How do you hold on to a greasy patch that has positive charges around its edge? This site on serine O-acetyltransferase from Alteromonadales presents helices rich in leucine, valine and aromatic rings, with arginine and lysine close by. Nonpolar surface is favorable to bury, while charged groups are costly to take out of water unless they find a partner.

Target sequence: MKKESSVIRLYRLANYFYRKDYKGIARVLTRVLRLLFSAEIPASCYLGCGVELKHGGLGIVLHDNLQVGENTVIYQNVTIGGREQHGTPKIGKGVYIGAGACILGNVIVGDGARIGASSVVLKDVVEGTTVVGNPARQVEK

Starting design, a 67-residue minibinder: DDDRDEDEEEEEREELVDQFVDQIEQTVARAERAGKFDDPDFVIELVQHLERQIDDALAKYALLALS

Computed backbone of the complex, before any changes:
């Protein structure tokens, strides 16, 4: 059985204590994660099995309570956050999120979607499709 | 100038971080079983201890990379 990366393991430990309502220690572990990996991965997130944070999560900033489906891959310097306090994005299973992409607001990214590097996603992404650009638009067939 | 040397250094760093995360997991599990997380002074001291261990590990690796 393959061992998850160190950044994911530390996140899962913080999440474990967060769910047991030991929020003090969860906060401490999240601070350690930020020191070790230069990543903001809130303990309240739901990162599915097989989620990968590339390059040790370097520069990744995730929103509180973010849901990320199984086997999704997130490259470095990705920001997934709220927009004007209107909820948080929801990321499907098997999604590919290229380096430096931003996914902002109450956005649903469908299973198997691919988000190009440095793209700014402000609207839902249809499952299985590829979007690129700022603002991100679906790549034509 | 060899990309293999940089790859070897990165693998060593990853192993050090992995070993350190193992130690964190074990330390935290023992402290949880002993009920020590109800004491805020213990939590503060644990954070300070971990931060010092991170600094020591990073200093050791940086010294190896410079030599």
């Amino acid at each position: 059985m393959k061992k998850e990366s160190s950044v994911i393991r530390l996140y899962r430990l913080a999440n474990y204590f967060y769910r047991k309502d030991y929020k003090g220690i969860a906060r401490v572990l999240t601070r350690v994660l930020r020191l070790l990996f230069s990543a903001e991965i809130p303990a309240s997130c739901y990162l599915g099995c097989g989620v990968e944070l590339k390059h040790g999560g370097l520069g990744i900033v995730l929103h509180d309570n973010l849901q990320v489906g199984e086997n999704t891959v997130i490259y470095q310097n990705v920001t997934i956050g709220g927009r004007e306090q209107h909820g948080t994005p929801k990321i499907g299973k098997g999604v590919y999120i290229g380096a430096g992409a931003c996914i902002l607001g109450n956005v649903i990214v469908g299973d198997g979607a691919r988000i190009g590097a440095s793209s700014v996603v402000l609207k839902d992404v249809v499952e299985g499709t590829t979007v690129v650009g700022n603002p991100a638009r679906q790549v034509e067939k | 100038d060899d990309d293999r040397d940089e790859d070897e250094e990165e693998e060593e760093r990853e192993e050090l971080v992995d070993q350190f995360v193992d130690q964190i997991e074990q330390t935290v599990a023992r402290a949880e079983r002993a009920g020590k997380f109800d004491d805020p002074d213990f939590v503060i001291e644990l954070v300070q201890h971990l931060e010092r261990q991170i600094d020591d590990a990073l200093a050791k690796y940086a010294l190896l990379a410079l030599s």

Every structure and outcome here comes from computational prediction, and none is measured. Each mutant is made from the running best and compared with it.

## Mutant 1

Q: If a mutant with F20→M, E32→W and F37→V were built, would it be expected to beat the starting design at binding the target?

A: Probably not; they are predicted to be even. Binder positions 20 and 32 lie in the first helix, and 37 in the loop after it. The edits remove two aromatic rings and put a larger one in place of an acid. Neither design has a reliable placement on the target, so no contacts can be compared. The start remains the running best.

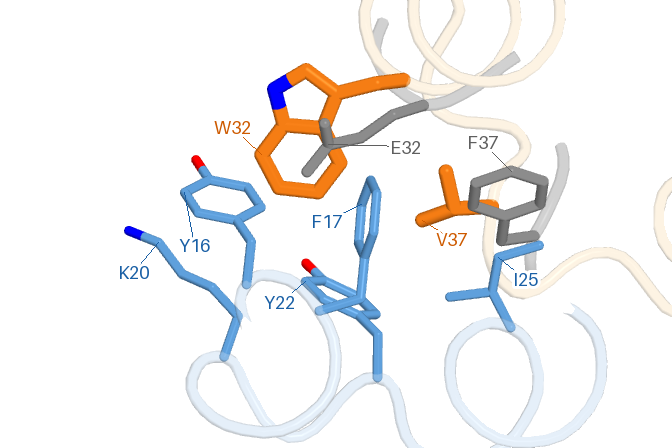
E32→W and F37→V near target Y16, F17, K20, Y22 and I25, with old side chains gray, new ones orange and target residues blue. Dashes in these pictures mark polar contacts in a single prediction; only those that persist from model to model count as bonds in the text.

## Mutant 2

Q: Would D18→Q, V28→H, D38→Y and E51→F make predicted binding weaker or stronger?

A: Weaker, most likely. The edits span both helices and the loop, removing three acids and exchanging a valine for histidine. Losing negative charge might hurt near a basic site, but with neither design dependably docked, that is a guess. The edits are dropped.

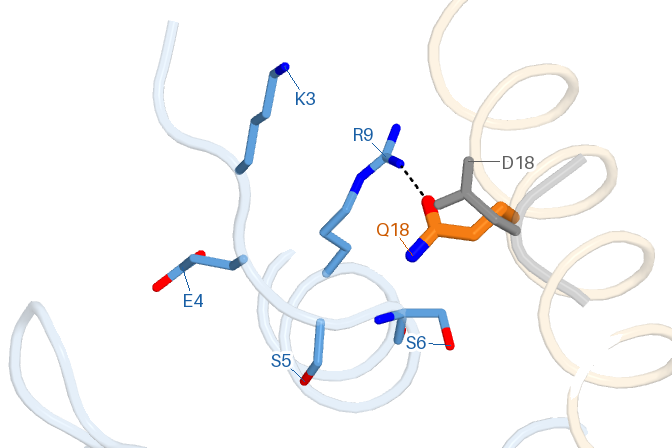
D18→Q near target K3, E4, S5, S6 and R9.

## Mutant 3

Q: After V47→E, is the binder predicted to attach better than before?

A: Yes, its modelled attachment is better. The binder now settles into a definite position, with E47 in its second helix lying against target G24 and V28. Glutamate's methylene groups can cover nonpolar surface while its charged tip stays in water, which may suit this spot. E47 is carried forward.

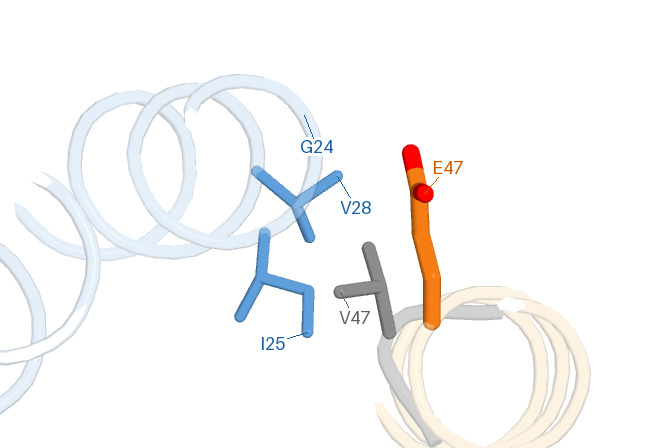
V47→E near target G24, I25 and V28, with the two binders superimposed.

## Mutant 4

Q: Do D18→E, E25→D, E32→R and L50→V damage the predicted interface?

A: Yes, binding is expected to suffer, and the binder's placement becomes uncertain again. In the running best, binder D18 forms salt bridges with target K3 and R9 and a hydrogen bond to S6. Binder E25 pairs with target R9 and rests on L13, binder E32 hydrogen-bonds to target Y16, and binder L50 grazes target I25 and L29. Changing the reach of two acids and reversing the charge of a third could upset those polar pairings, though no single edit can be blamed. None is kept.

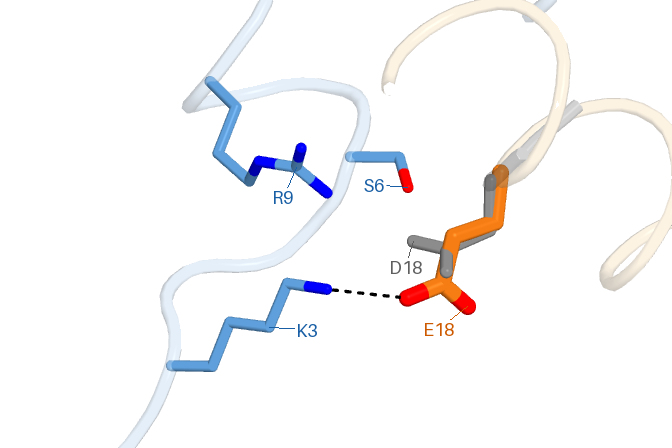
D18→E near target K3, S6 and R9.

## Mutant 5

Q: Which tag fits the predicted binding of I54→S: better, worse or tie?

A: Better. In the second helix, binder I54 sits against target V32, whereas the smaller serine only brushes target V28 and V32. Farther along, binder L58 gains contact with target L35, and binder Y61 with target L36. The branched isoleucine may have been propping this end of the helix away from the surface. S54 joins the running best.

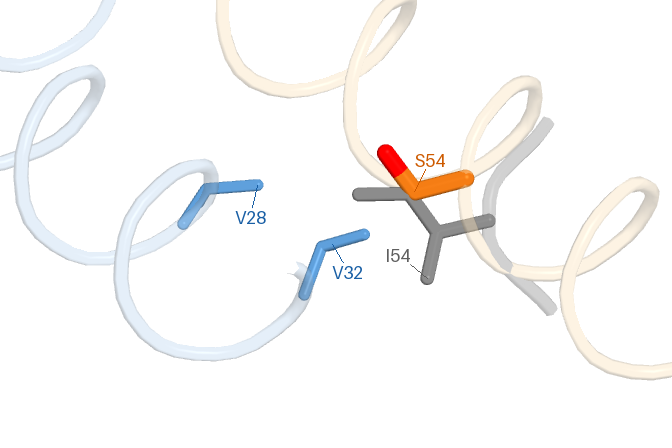
I54→S near target V28 and V32.

## Mutant 6

Q: Is it fair to say that E32→V outperforms the running best in predicted binding?

A: No; it is predicted to underperform. Binder E32 hydrogen-bonds to target Y16, while the short, nonpolar valine finds no lasting partner. Binder I24 also loses touch with target L29, and binder Y61 with target L36. The bond to tyrosine plausibly helps anchor the end of the first helix. E32 stays.

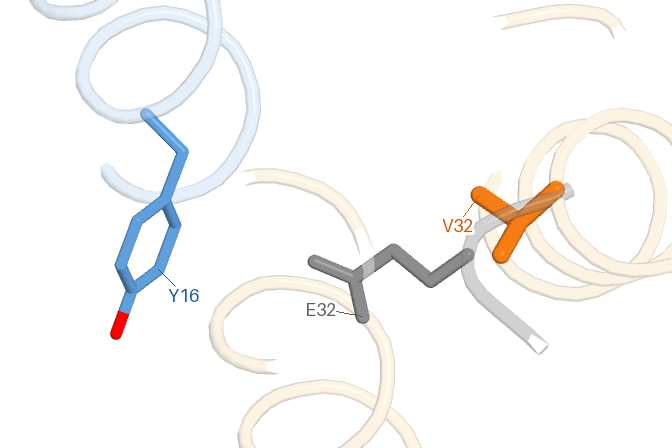
E32→V near target Y16.

## Mutant 7

Q: Supposing L58→I were built, would it be expected to beat the running best?

A: Probably not; the two are modelled as even. Either isomer at this second-helix position lies against target L35 and L36, so both seem to supply the nonpolar surface needed. Elsewhere, changes may offset each other: binder D55 replaces E51 as the partner of target R31, and binder V28 meets target Y16, while binder F20 and I24 leave target L36 and L29, respectively. The running best keeps L58.

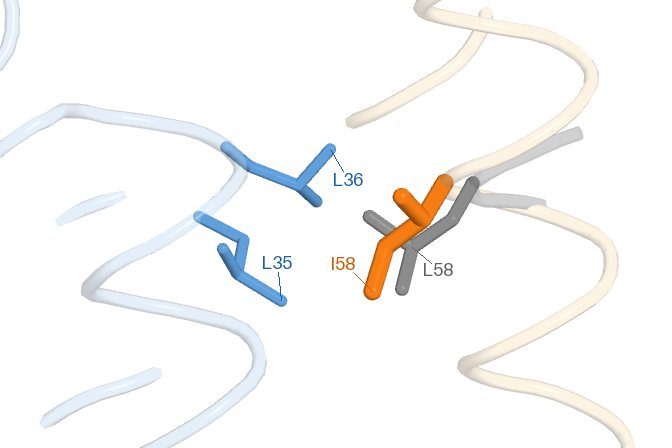
L58→I near target L35 and L36.

## Mutant 8

Q: With D18→N, Q23→N, V28→T and F37→M, would predicted binding be weaker or stronger?

A: Stronger, most likely. In the binder's loop, flexible M37 keeps phenylalanine's contacts with target F17 and Y22 and adds I25, though a backbone hydrogen bond to Y22 goes. Binder N18 trades aspartate's salt bridges and its bond to target S6 for a hydrogen bond to target R9. Binder T28 meets target F17 as valine did, and position 23 remains unengaged.

Binder E14 now hydrogen-bonds to target S6, backbone included, and binder V17 moves from target L36 to S6. Binder D22 loses target K3, and binder I24 loses target L13. The gain may come from the loop or from this resettling of the first helix; the edits cannot be separated. All four are kept.

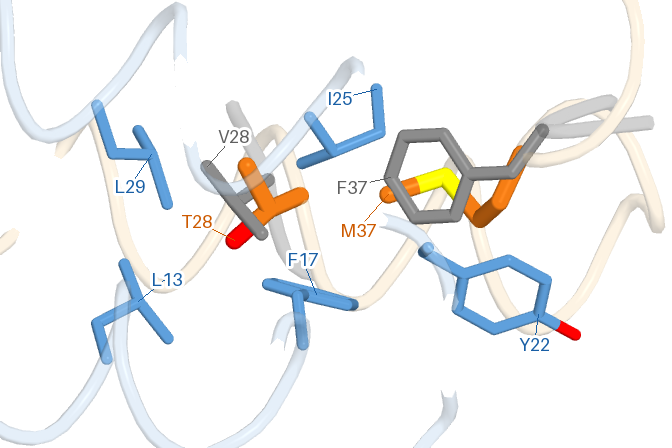
F37→M and V28→T near target L13, F17, Y22, I25 and L29, with the binders superimposed.

## Mutant 9

Q: Following I24→G, is the binder expected to attach better than before?

A: No, it is predicted to attach far less well. Binder I24, in the first helix, rests on target L10, and with glycine there the binder has no dependable placement. Glycine removes the nonpolar side chain and also tends to destabilize helices, so both packing and fold may suffer. I24 stays.

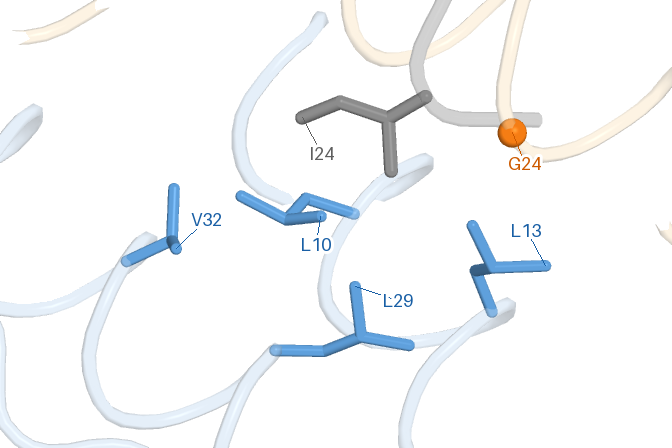
I24→G near target L10, L13, L29 and V32.

## Mutant 10

Q: Does S54→R damage the modelled interface?

A: Yes, predicted binding suffers. In the running best, binder S54 fits against target L35, which arginine only skims. Binder N18 gains a hydrogen bond to target S6, but binder V17 loses its contact there. Since serine also beats isoleucine, this position seems to favor a small side chain. S54 is retained.

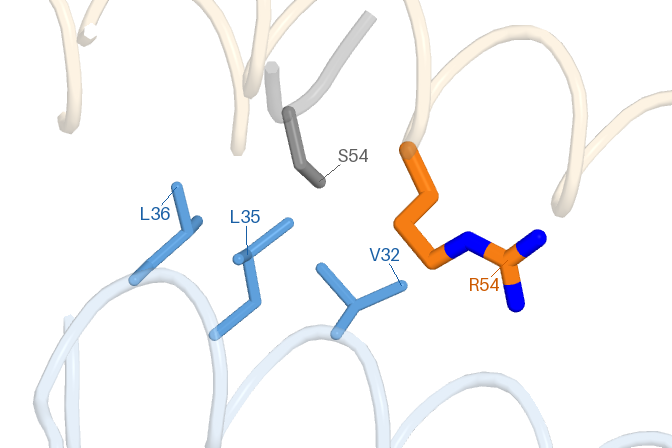
S54→R near target V32, L35 and L36.

## Mutant 11

Q: Better, worse or tie: what is the prediction for D22→E?

A: Tie. In the first helix, binder D22 forms a salt bridge with target R9, which the longer glutamate hardly touches. Binder E14 and V17 also lose their hold on target S6. These losses do not explain the even result. D22 stays.

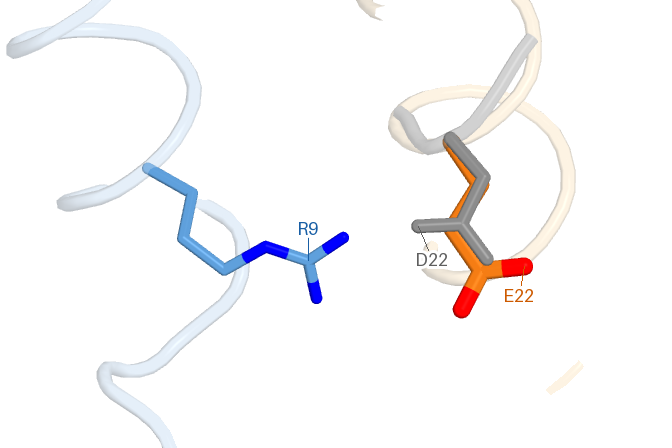
D22→E near target R9.

## Mutant 12

Q: Is it accurate to say that F20→M, L46→F, E47→R and Y61→L together outperform the running best?

A: No; predicted binding falls far short, and no clear docking position remains. Before the edits, binder F20 covers target V32 and L36, binder L46 grazes target I25, and binder Y61 has no stable partner. Binder E47 lies on target V28 and pairs with target R31, so arginine there could turn attraction into repulsion. That is a plausible cause, but the other edits may contribute. All are discarded.

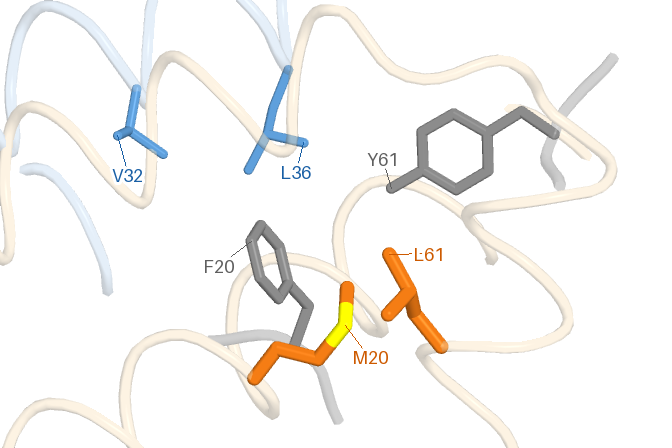
F20→M and Y61→L near target V32 and L36, with the binders superimposed.

## Mutant 13

Q: If F20→Y, D55→A and L58→I were built together, would they be expected to beat the running best?

A: Most likely, yes, although the contacts do not explain why. Binder F20 touches target V32 and L36, while tyrosine, with its added hydroxyl, holds no consistent contact. Binder position 55 loses a charge and is unengaged either way. Binder I58 brushes target L35, where leucine brushed L36 as well. Alanine favors helices more than aspartate does and might steady the second helix, but it is not tested alone. All three edits are carried forward.

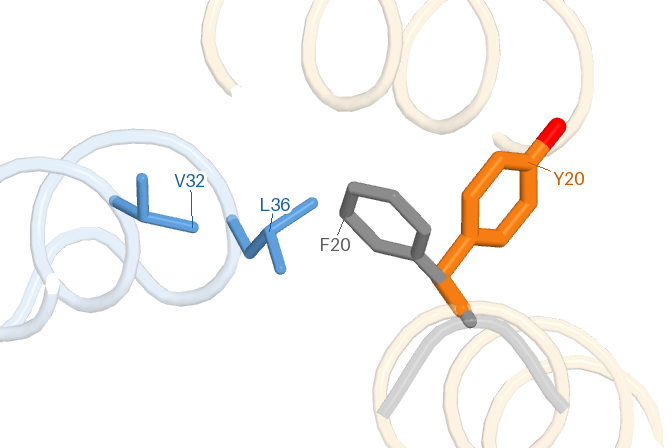
F20→Y near target V32 and L36.

## Mutant 14

Q: Would E10→Y be predicted to bind more weakly than the running best, or more strongly?

A: More weakly, most likely. Early in the first helix, binder E10 hydrogen-bonds to target H55, and tyrosine makes no lasting contact in its place. The binder shifts, bringing its V17, Y20 and V21 onto target S6, V32 and L10, respectively. Binder E32 loses its packing against target Y16 and F17 and its salt bridge to K20. The glutamate at position 10 may help orient the helix, and it stays.

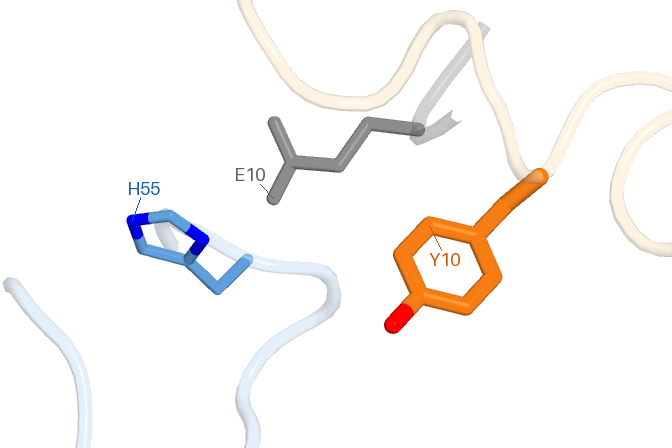
E10→Y near target H55.

## Mutant 15

Q: After F42→L, does the modelled binder attach better than before?

A: No, it is predicted to attach less well. Near the start of the second helix, binder F42 leans on target I25, which the smaller leucine apparently cannot reach. The binder repositions, with its R13, V17 and Y20 meeting target F37, S6 and L29, respectively, while its E32 again loses contacts with target Y16, F17 and K20. The missing ring is a reasonable explanation, though the shift clouds it. F42 is retained.

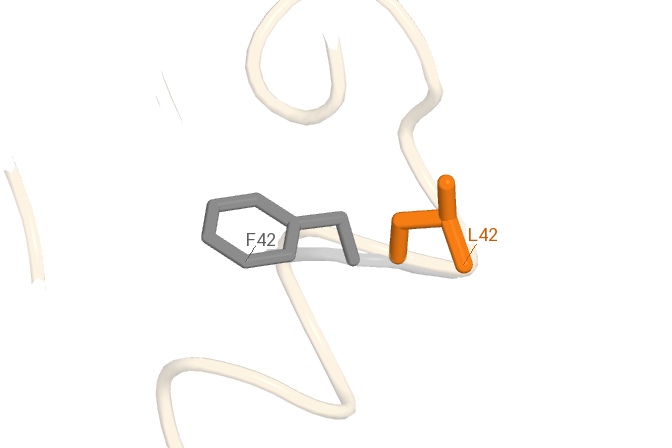
F42→L with the binders superimposed and no target residue near enough to draw.

## Mutant 16

Q: Do D41→K, L50→I and E51→V damage the predicted interface?

A: No, they are expected to benefit binding. All lie in the second helix, where position 41 has no regular target partner before or after. Binder position 50 moves from target V32 to I25. Binder V51 rests on target V28, replacing glutamate's salt bridge to target R31 and contact with L35.

The binder shifts, and its R13, V17 and Y20 meet target F37, S6 and L10, respectively. Binder E32 loses the same contacts as in the previous two mutants, so that loss alone does not decide the outcome. The branched nonpolar side chains may fit this stretch of the target better, though no edit is isolated. All three are kept.

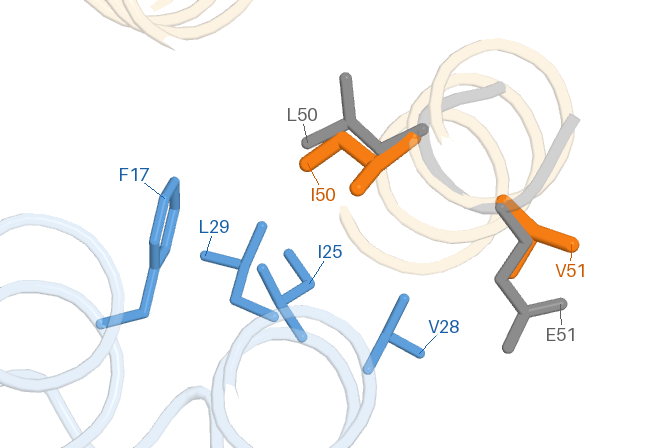
L50→I and E51→V near target F17, I25, V28 and L29, with the binders superimposed.

## What this target wants

Mutant 16 is the overall best, with a confidently modelled interface and far better predicted binding than the start.

Final sequence: DDDRDEDEEEEEREELVNQYVDNIEQTTARAERAGKMDDPKFVIELEQHIVRQSADAIAKYALLALS

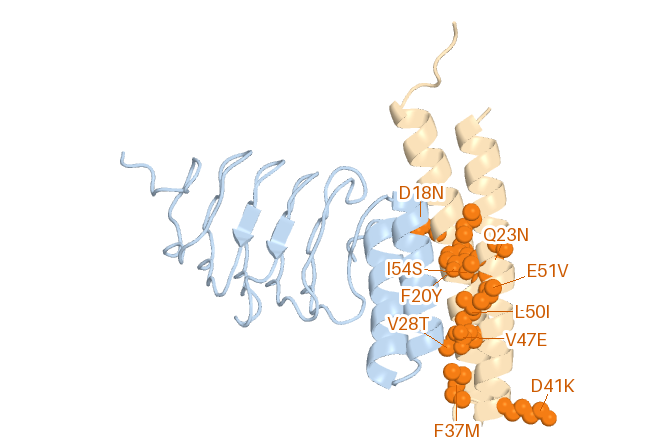
The whole final complex, with the target pale blue, the binder pale orange and side chains that differ from the start as orange spheres.

The predictions favor a largely nonpolar face spread over both binder helices. On the first, V17, Y20, V21, I24 and T28 together cover target L10, L13, F17, L29, V32 and F37. Binder M37 and V43 meet target Y22. On the second helix, L46, E47, I50 and V51 cover target G24, I25 and V28, while binder I58 and Y61 reach target L35 and L36.

Around that face, they favor acids and hydrogen-bonding groups: binder N18, D22 and E25 for target R9, binder E14 for target S6, and binder E32 for target Y16. Binder R13 adds a hydrogen bond to the backbone of target L36.

Single edits give the firmest guidance, favoring glutamate at binder positions 10, 32 and 47, isoleucine at 24, phenylalanine at 42 and a small serine at 54, although 10, 42 and 54 are not among the final contacts. The predictions argue against glycine at 24 above all, and against bulk at 54, valine at 32, tyrosine at 10 and leucine at 42. Reversing the charge at 32 or 47 also looks unfavorable, but that evidence comes only from combined edits.